The target was the YgiT-type zinc finger domain-containing protein from Pseudomonadota.

Target sequence: MQLNTMRCKECKGEMTIRPLDSFEGEEHGVRLRIRGMPVMQCDGGHKRLVAPEFAVRMMETLLADDSFAPIDEAAQKGLFRKHYCCPSCGQALDEASGDHFVTESELEIGGLSAFSVKVDLPKYRCAACGHESVEPVEHLRKASVEAFRSAGIAPA

Starting minibinder: QSVLELAHRLEELADEYNRSDDADDKELIKEFKRAFKAFIKAAGGDEDDLDFLEEDEDYEYLFIEFYFIYASVIRKLQ

Structure prediction before any mutation:
Amino acid sequence: MQLNTMRCKECKGEMTIRPLDSFEGEEHGVRLRIRGMPVMQCDGGHKRLVAPEFAVRMMETLLADDSFAPIDEAAQKGLFRKHYCCPSCGQALDEASGDHFVTESELEIGGLSAFSVKVDLPKYRCAACGHESVEPVEHLRKASVEAFRSAGIAPA
Amino acid sequence: QSVLELAHRLEELADEYNRSDDADDKELIKEFKRAFKAFIKAAGGDEDDLDFLEEDEDYEYLFIEFYFIYASVIRKLQ
């Protein structure tokens, strides 16, 4: 993993890599809380991802964690469809059931300090066949962007 | 104007942004947005698939979203 330059684009000061306290993001009811993620930070309080590909590597590592092995995602049609169907019978899924899939993982990316990611995904229950599914994990990617945005963490 | 050519163009623009000293390079972000829309359409996306690009403001995060969407799009085409 190739690090971004240790020079702040905003103030031109030196950045150091330090764990950032807890921050969170949400998209379509999918919630993600990140604690202790290594972040480039300057004395001026500006924050930056450590590498351009950090977010992708974090998400790939998170989704490969054993805690995600048993999930059955709601089916989607089209490239960026917002409508879900039961993965078992194809019946349209209108509203979340009120239950949630929640898990917490410890990640280590690029040999940097380990940090935790807590994930909260709404569940669906098919009205036709009763099959349970979860919000597609692709929304975790957008939730992570919202987390970085709300914490003021620049991508590069 | 293949999907792969547009992806390469987007990677070049992202590299330029990562090396830039200008945190708010609106010209580069605008060019990236234009190329990204072309990429989505070339991959078979429609107007609904472009909704996430509709807002402006702090579009530096589009470079993260590009990598996420690139992986998703290429996987679905294979």
């Amino acid at each position: 993993m190739q690090l971004n330059t240790m020079r702040c684009k905003e103030c031109k000061g030196e950045m150091t890599i330090r764990p950032l306290d807890s921050f969170e993001g949400e998209e379509h009811g999918v919630r993600l809380r990140i604690r202790g993620m290594p972040v480039m930070q300057c004395d001026g309080g500006h924050k930056r991802l450590v590498a351009p590909e950090f977010a992708v590597r974090m998400m790939e590592t998170l989704l490969a964690d054993d805690s995600f092995a048993p999930i059955d995602e709601a089916a989607q049609k089209g490239l960026f469809r917002k409508h879900y169907c039961c993965p078992s019978c194809g019946q349209a899924l209108d509203e979340a059931s009120g239950d949630h899939f929640v898990t917490e993982s410890e990640l280590e990316i690029g040999g940097l300090s380990a940090f935790s990611v807590k994930v909260d995904l709404p569940k669906y229950r098919c009205a036709a066949c009763g099959h349970e599914s979860v919000e597609p994990v692709e929304h975790l990617r957008k939730a992570s962007v919202e987390a970085f945005r709300s914490a003021g963490i620049a991508p590069a | 104007q293949s999907v792969l050519e547009l992806a390469h163009r987007l990677e070049e623009l992202a590299d330029e942004y990562n090396r830039s000293d200008d945190a708010d390079d609106k010209e580069l972000i605008k060019e990236f947005k234009r190329a990204f829309k072309a990429f989505i359409k070339a991959a078979g996306g429609d107007e609904d698939d472009l909704d996430f690009l509709e807002e402006d403001e702090d579009y530096e995060y589009l470079f993260i979203e590009f990598y996420f969407i690139y992986a998703s799009v290429i996987r679905k085409l294979q």

All structures and outcomes here were predicted by computation, not measured.

## Trial 1: G45D, D46F, F52L

None of the binder's Gly45, Asp46 and Phe52 made steady target contact. When G45D, D46F and F52L were assessed together, the predicted verdict was a loss. No reliable pose emerged, and the earlier contacts offered no explanation.

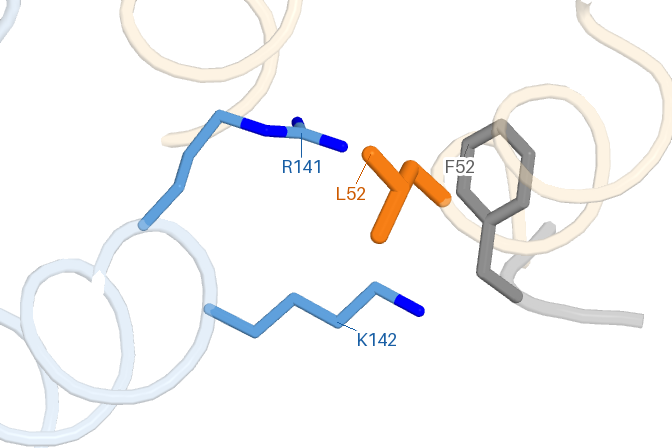
F52L near target Arg141 and Lys142, with the old side chain gray, the new one orange and target residues blue. Dashes in these pictures mark polar contacts in a single prediction; the text counts only contacts that most of the models share.

## Trial 2: N18S, Y61I, F68L

N18S changed a residue resting on target Pro52. On binder helix 4, Y61I replaced a ring contacting target Val145, Phe148, Arg149, Ile153 and Pro155, and F68L one against Ala55, Val56, Met59 and Arg141. The variant was predicted to perform worse than the working design. It could not be placed confidently, and no edit could be blamed individually.

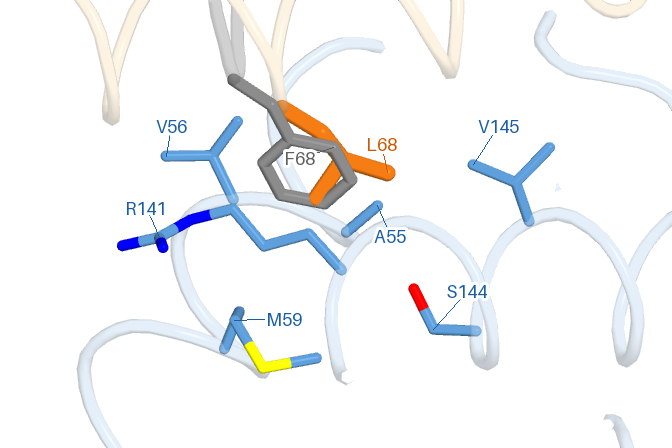
F68L among target Ala55, Val56, Met59 and Arg141.

## Trial 3: D48E

D48E lengthened a helix 3 side chain that had no stable partner. The predicted consequence was strengthened binding, and the edit was kept. Glu48 only grazed target Lys82, while binder Tyr59 gained contact with target Arg149 and binder Ile64 left target Phe148. These changes did not clearly explain the gain.

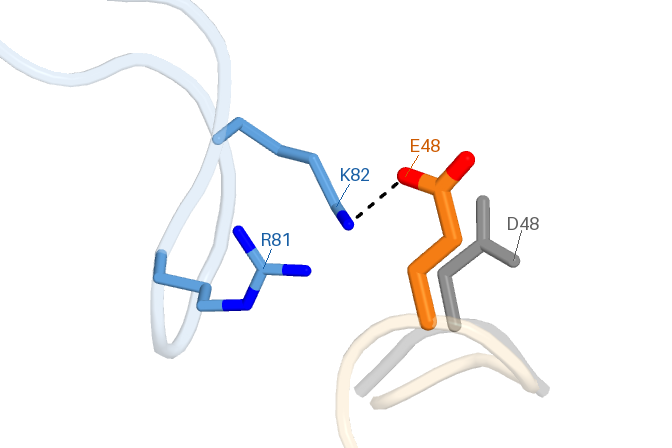
D48E beside target Arg81 and Lys82.

## Trial 4: F52W, F68V, K76L

F52W altered a residue brushing target Lys142, K76L one brushing Leu79 and Phe80, and F68V the ring between target Met59 and Val145. This form performed far worse than the working design in the prediction. No dependable pose remained, possibly because valine underfilled the ring's site.

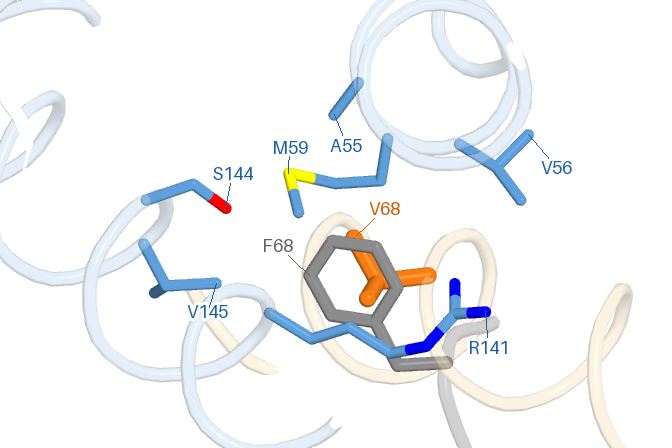
F68V among target Ala55, Met59 and Val145.

## Trial 5: E54F

E54F replaced a helix 3 glutamate salt-bridged to target Arg149. The computed verdict was a loss. The binder's placement became uncertain, plausibly because phenylalanine could not supply the complementary charge.

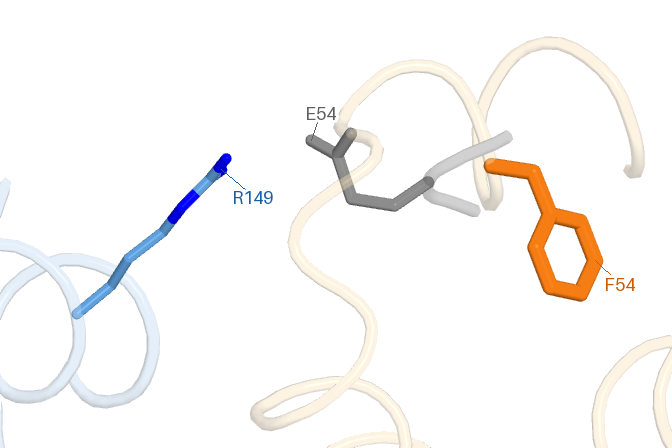
E54F, overlaid on the earlier pose, near target Arg149.

## Trial 6: I40S, Y61F, F68W

I40S shortened a residue lying on target Phe80, Y61F removed the hydroxyl from a tyrosine hydrogen-bonded to target Ile153's backbone, and F68W enlarged the ring beside target Met59. The variant was predicted to perform far worse than the working design. It lacked a credible pose; crowding by tryptophan or either lost contact might have contributed.

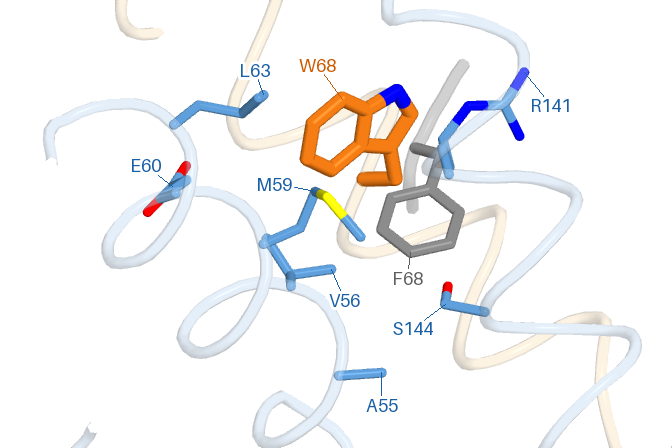
F68W among target Val56, Met59, Leu63 and Arg141.

## Trial 7: E48Y, Y67L, K76S

Y67L replaced a ring against target Val56, while E48Y and K76S changed residues only skimming the target, at Lys82 and at Leu79 and Phe80, respectively. The expected consequence was weakened binding. With no trustworthy pose, the cause remained unresolved.

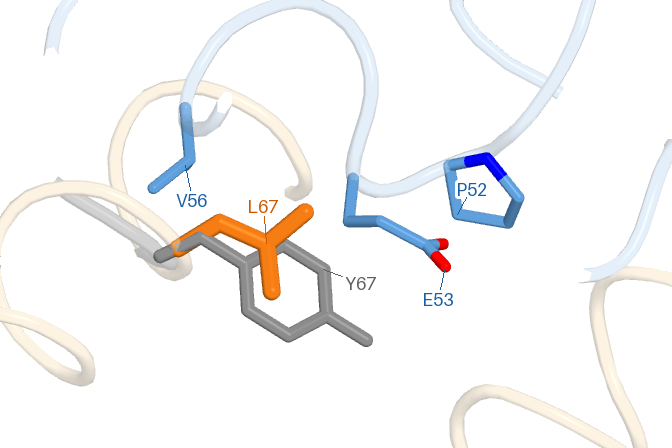
Y67L near target Pro52, Glu53 and Val56.

## Trial 8: E11F, D56E, Y61I

E11F and D56E altered residues without steady partners, and Y61I again removed the tyrosine spanning the target surface from Val145 to Pro155. The modelled form performed far better and became the working design.

In a shifted pose, binder Phe11 covered target Pro52, while binder Glu56 formed a salt bridge with target Arg149, which also supported the new Ile61. Binder Asn18 left Pro52 and hydrogen-bonded to target Arg48, and binder Phe63 and Ile64 reached target Pro155 and Phe148, respectively. Added nonpolar burial and a longer acid probably helped, although no edit was isolated.

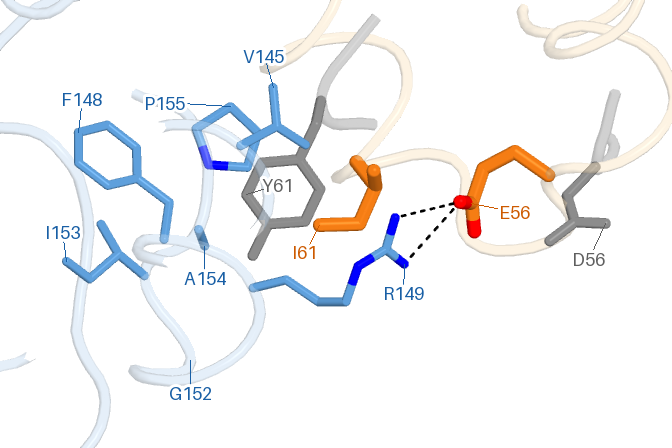
Y61I and D56E near target Phe148, Arg149 and Pro155.

## Trial 9: Y67Q

Y67Q replaced a ring now lying among target Leu49, Pro52, Ala55 and Pro155. The predicted verdict was a loss. Glutamine hydrogen-bonded to the target backbone at Pro52, Phe54, Ala55 and Val56, but these bonds apparently did not repay the lost ring packing. Binder Phe11 also left Pro52.

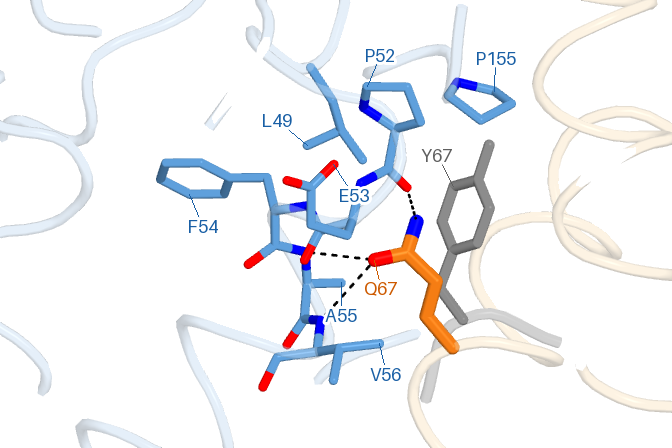
Y67Q among target Leu49, Pro52, Ala55 and Val56.

## Trial 10: Y67H

Y67H put a smaller, more polar ring into the same site between target Leu49 and Pro155. The variant was computed to perform far worse than the working design. Histidine reached only target Pro52 and Glu53, and binder Phe11 and Phe63 lost their proline contacts, suggesting that the site needed a broader hydrophobic surface.

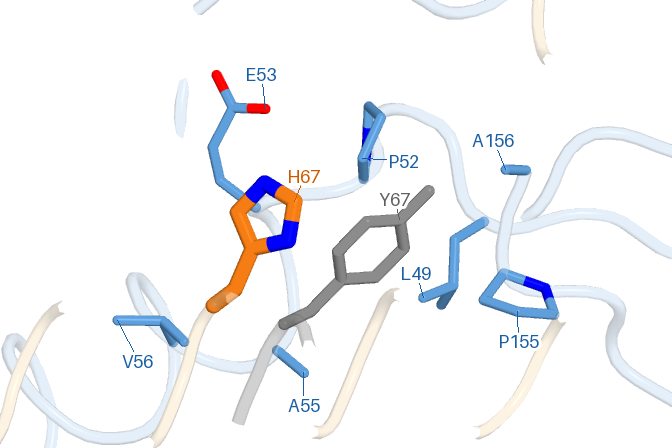
Y67H near target Pro52, Glu53 and Pro155.

## Trial 11: Y70W

Y70W enlarged a helix 4 ring resting on target Val56. Predicted binding was essentially preserved, and the edit was not retained. Tryptophan found no partner beyond Val56, so its extra surface probably went unused.

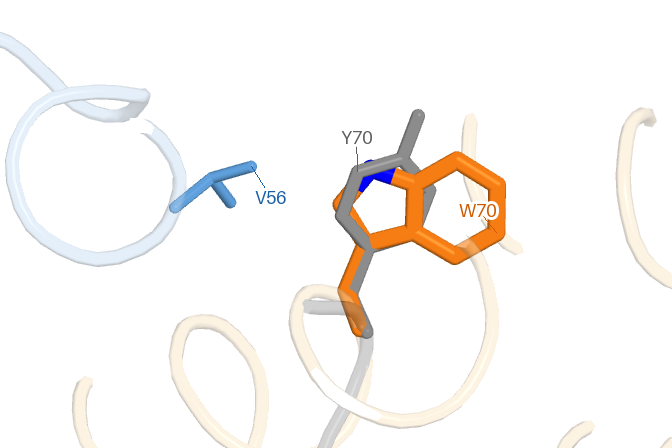
Y70W beside target Val56.

## Trial 12: E60D, R75Y

E60D shortened an acid against target Pro155. R75Y replaced an arginine that lay on target Leu63 and Val137 and paired with Glu73. This form performed better in the prediction, and both edits were carried forward.

Asp60 added contact with target Ala154, while Tyr75 retained the nonpolar partners and hydrogen-bonded to target Glu73. Binder Tyr67 also bonded to the backbone of target Ala156. Improved packing at either end of helix 4 may have outweighed the lost salt bridge.

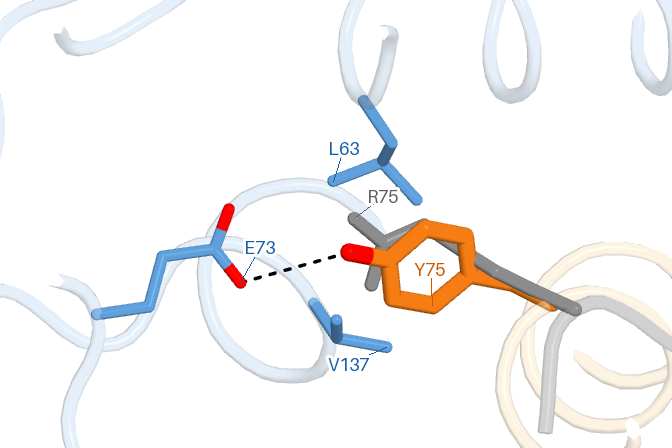
R75Y among target Leu63, Glu73 and Val137.

## Trial 13: Y67Q

Y67Q was repeated, with the tyrosine now bonded to target Ala156 in addition to its earlier packing. The computed verdict was a loss. Glutamine bonded to the target backbone at Pro52, Ala55 and Val56 but missed Leu49 and Pro155, again suggesting that nonpolar coverage mattered more.

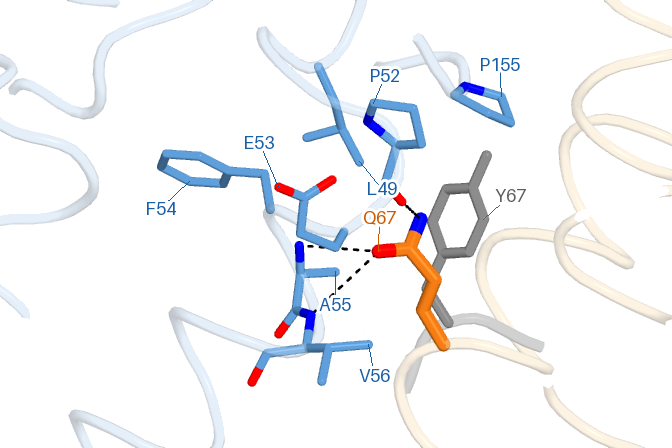
Y67Q near target Pro52, Ala55, Val56 and Pro155.

## Trial 14: E65S, A71P

E65S changed a residue touching target Val145, and A71P one tucked against Val56 and Met59. The variant was predicted to perform far worse than the working design. No reliable complex emerged. Proline, lacking a backbone amide hydrogen, may have disrupted helix 4, though serine's contribution was unknown.

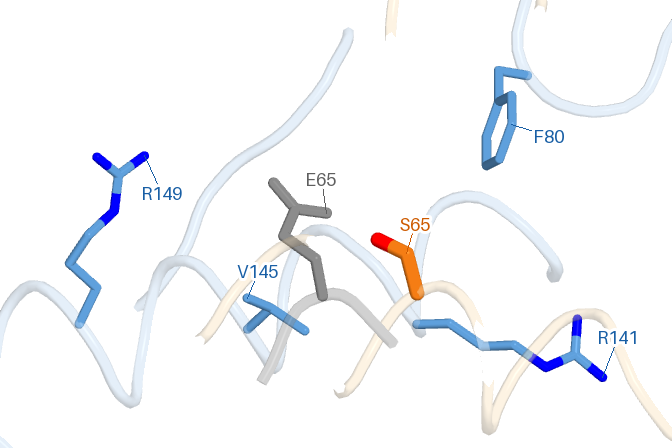
E65S near target Arg141, Val145 and Arg149.

## Trial 15: Y67F, F68L, I69T

Y67F removed the hydroxyl from the tyrosine bonded to target Ala156. F68L shrank the residue enclosed by target Ala55, Met58, Met59, Ser144, Val145 and Phe148, and I69T altered one against Phe80 and Arg141. The predicted consequence was greatly weakened binding. The pose was unresolved, perhaps because three adjacent contacts were eroded together.

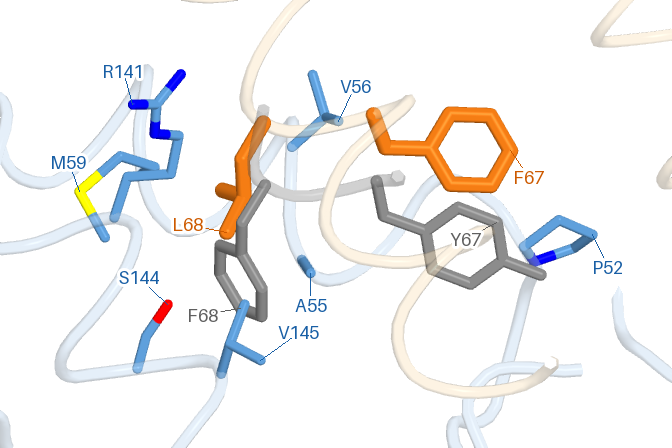
F68L and Y67F near target Pro52, Ala55, Met59 and Val145.

## Trial 16: E65S, F68Y, V73A

F68Y added a hydroxyl to that enclosed ring, E65S shortened the neighbour of target Val145, and V73A trimmed a residue without steady contacts. The modelled form performed far worse than the working design and had no convincing pose. Burying a hydroxyl in a largely nonpolar pocket was one possible cost.

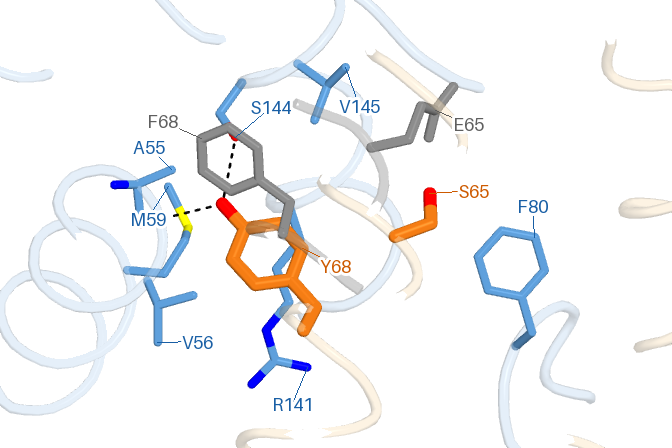
F68Y and E65S near target Met59, Arg141 and Val145.

## Trial 17: D49L, F52E

D49L changed a residue against target Phe80, and F52E one with no regular partner. The predicted verdict was neutral, and neither was kept. Leu49 still met Phe80 and Glu52 stayed unengaged, so greater hydrophobicity at binder position 49 seemed to offer little.

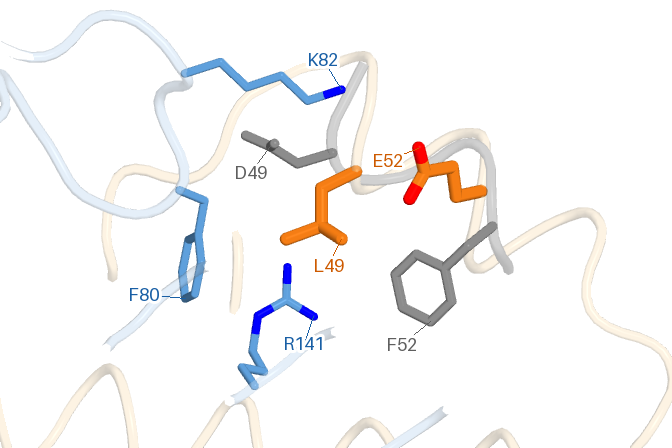
D49L and F52E near target Phe80, Lys82 and Arg141.

## Trial 18: F11W, Y17A, A43G

F11W enlarged the ring on target Pro52, Y17A truncated a residue whose backbone bonded to target Lys9, and A43G altered one grazing target Leu79. The variant was predicted to perform on par with the working design, which stayed unchanged.

The pose shifted: Trp11 also reached target Glu53 and Val56, and binder Asp46 paired with target Arg141 and Lys142. Losses, including the Lys9 bond and binder Glu56's salt bridge, may have cancelled these gains.

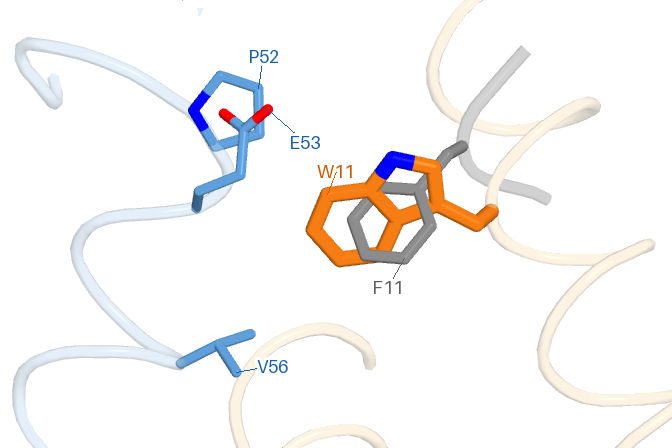
F11W beside target Pro52, Glu53 and Val56.

## Trial 19: D22P, E65R, K76R

D22P changed an unengaged helix 2 residue, while E65R and K76R altered residues against target Val145 and Val137, respectively. The predicted consequence was strengthened binding, and all three were kept.

Arg76 formed salt bridges with target Glu73 and Glu138. Pro22 met target Lys9, which also gained polar bonds from binder Ser20 and Asp25. Together, these contacts probably outweighed placing Arg65 near the similarly charged target Arg149.

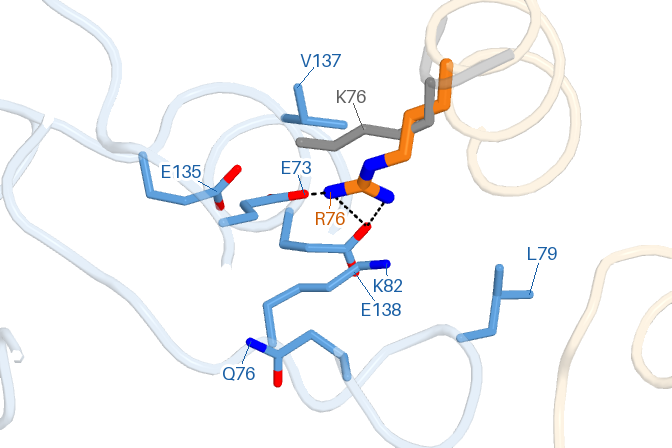
K76R among target Glu73, Val137 and Glu138.

## What the predictions favored

The best design carried E11F, D22P, D48E, D56E, E60D, Y61I, E65R, R75Y and K76R. It was predicted to perform far better than the start, with a confidently modelled interface.

Final sequence: QSVLELAHRLFELADEYNRSDPADDKELIKEFKRAFKAFIKAAGGDEEDLDFLEEEEDYDILFIRFYFIYASVIYRLQ

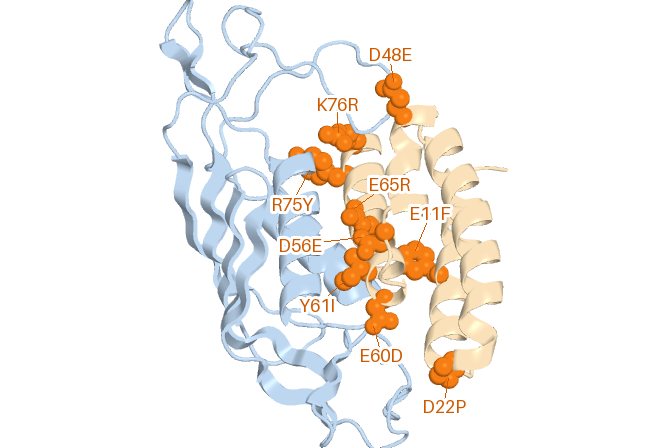
The final complex, with the target pale blue, the binder pale orange and changed side chains as orange spheres.

The predictions favored a hydrophobic face on binder helix 4, supported by Ile64 and a small Ala71. Its Phe68 filled the pocket between target Met59 and Phe148, and its Tyr67 spanned target Leu49, Pro52 and Pro155. Binder Phe11 and Tyr75 extended the aromatic coverage to either side. Around this core, the preferred designs matched charges: binder acids at 25, 48 and 56 faced target Lys9, Arg81 and Arg149, and binder Arg76 faced target Glu73 and Glu138.

Larger rings at binder positions 11 and 70 brought no evident benefit. The predictions disfavored smaller polar residues at 67, even with extra hydrogen bonds, and phenylalanine in place of Glu54. They also argued against proline within helix 4 and against each replacement tried for Phe68, although those edits only ever appeared alongside others.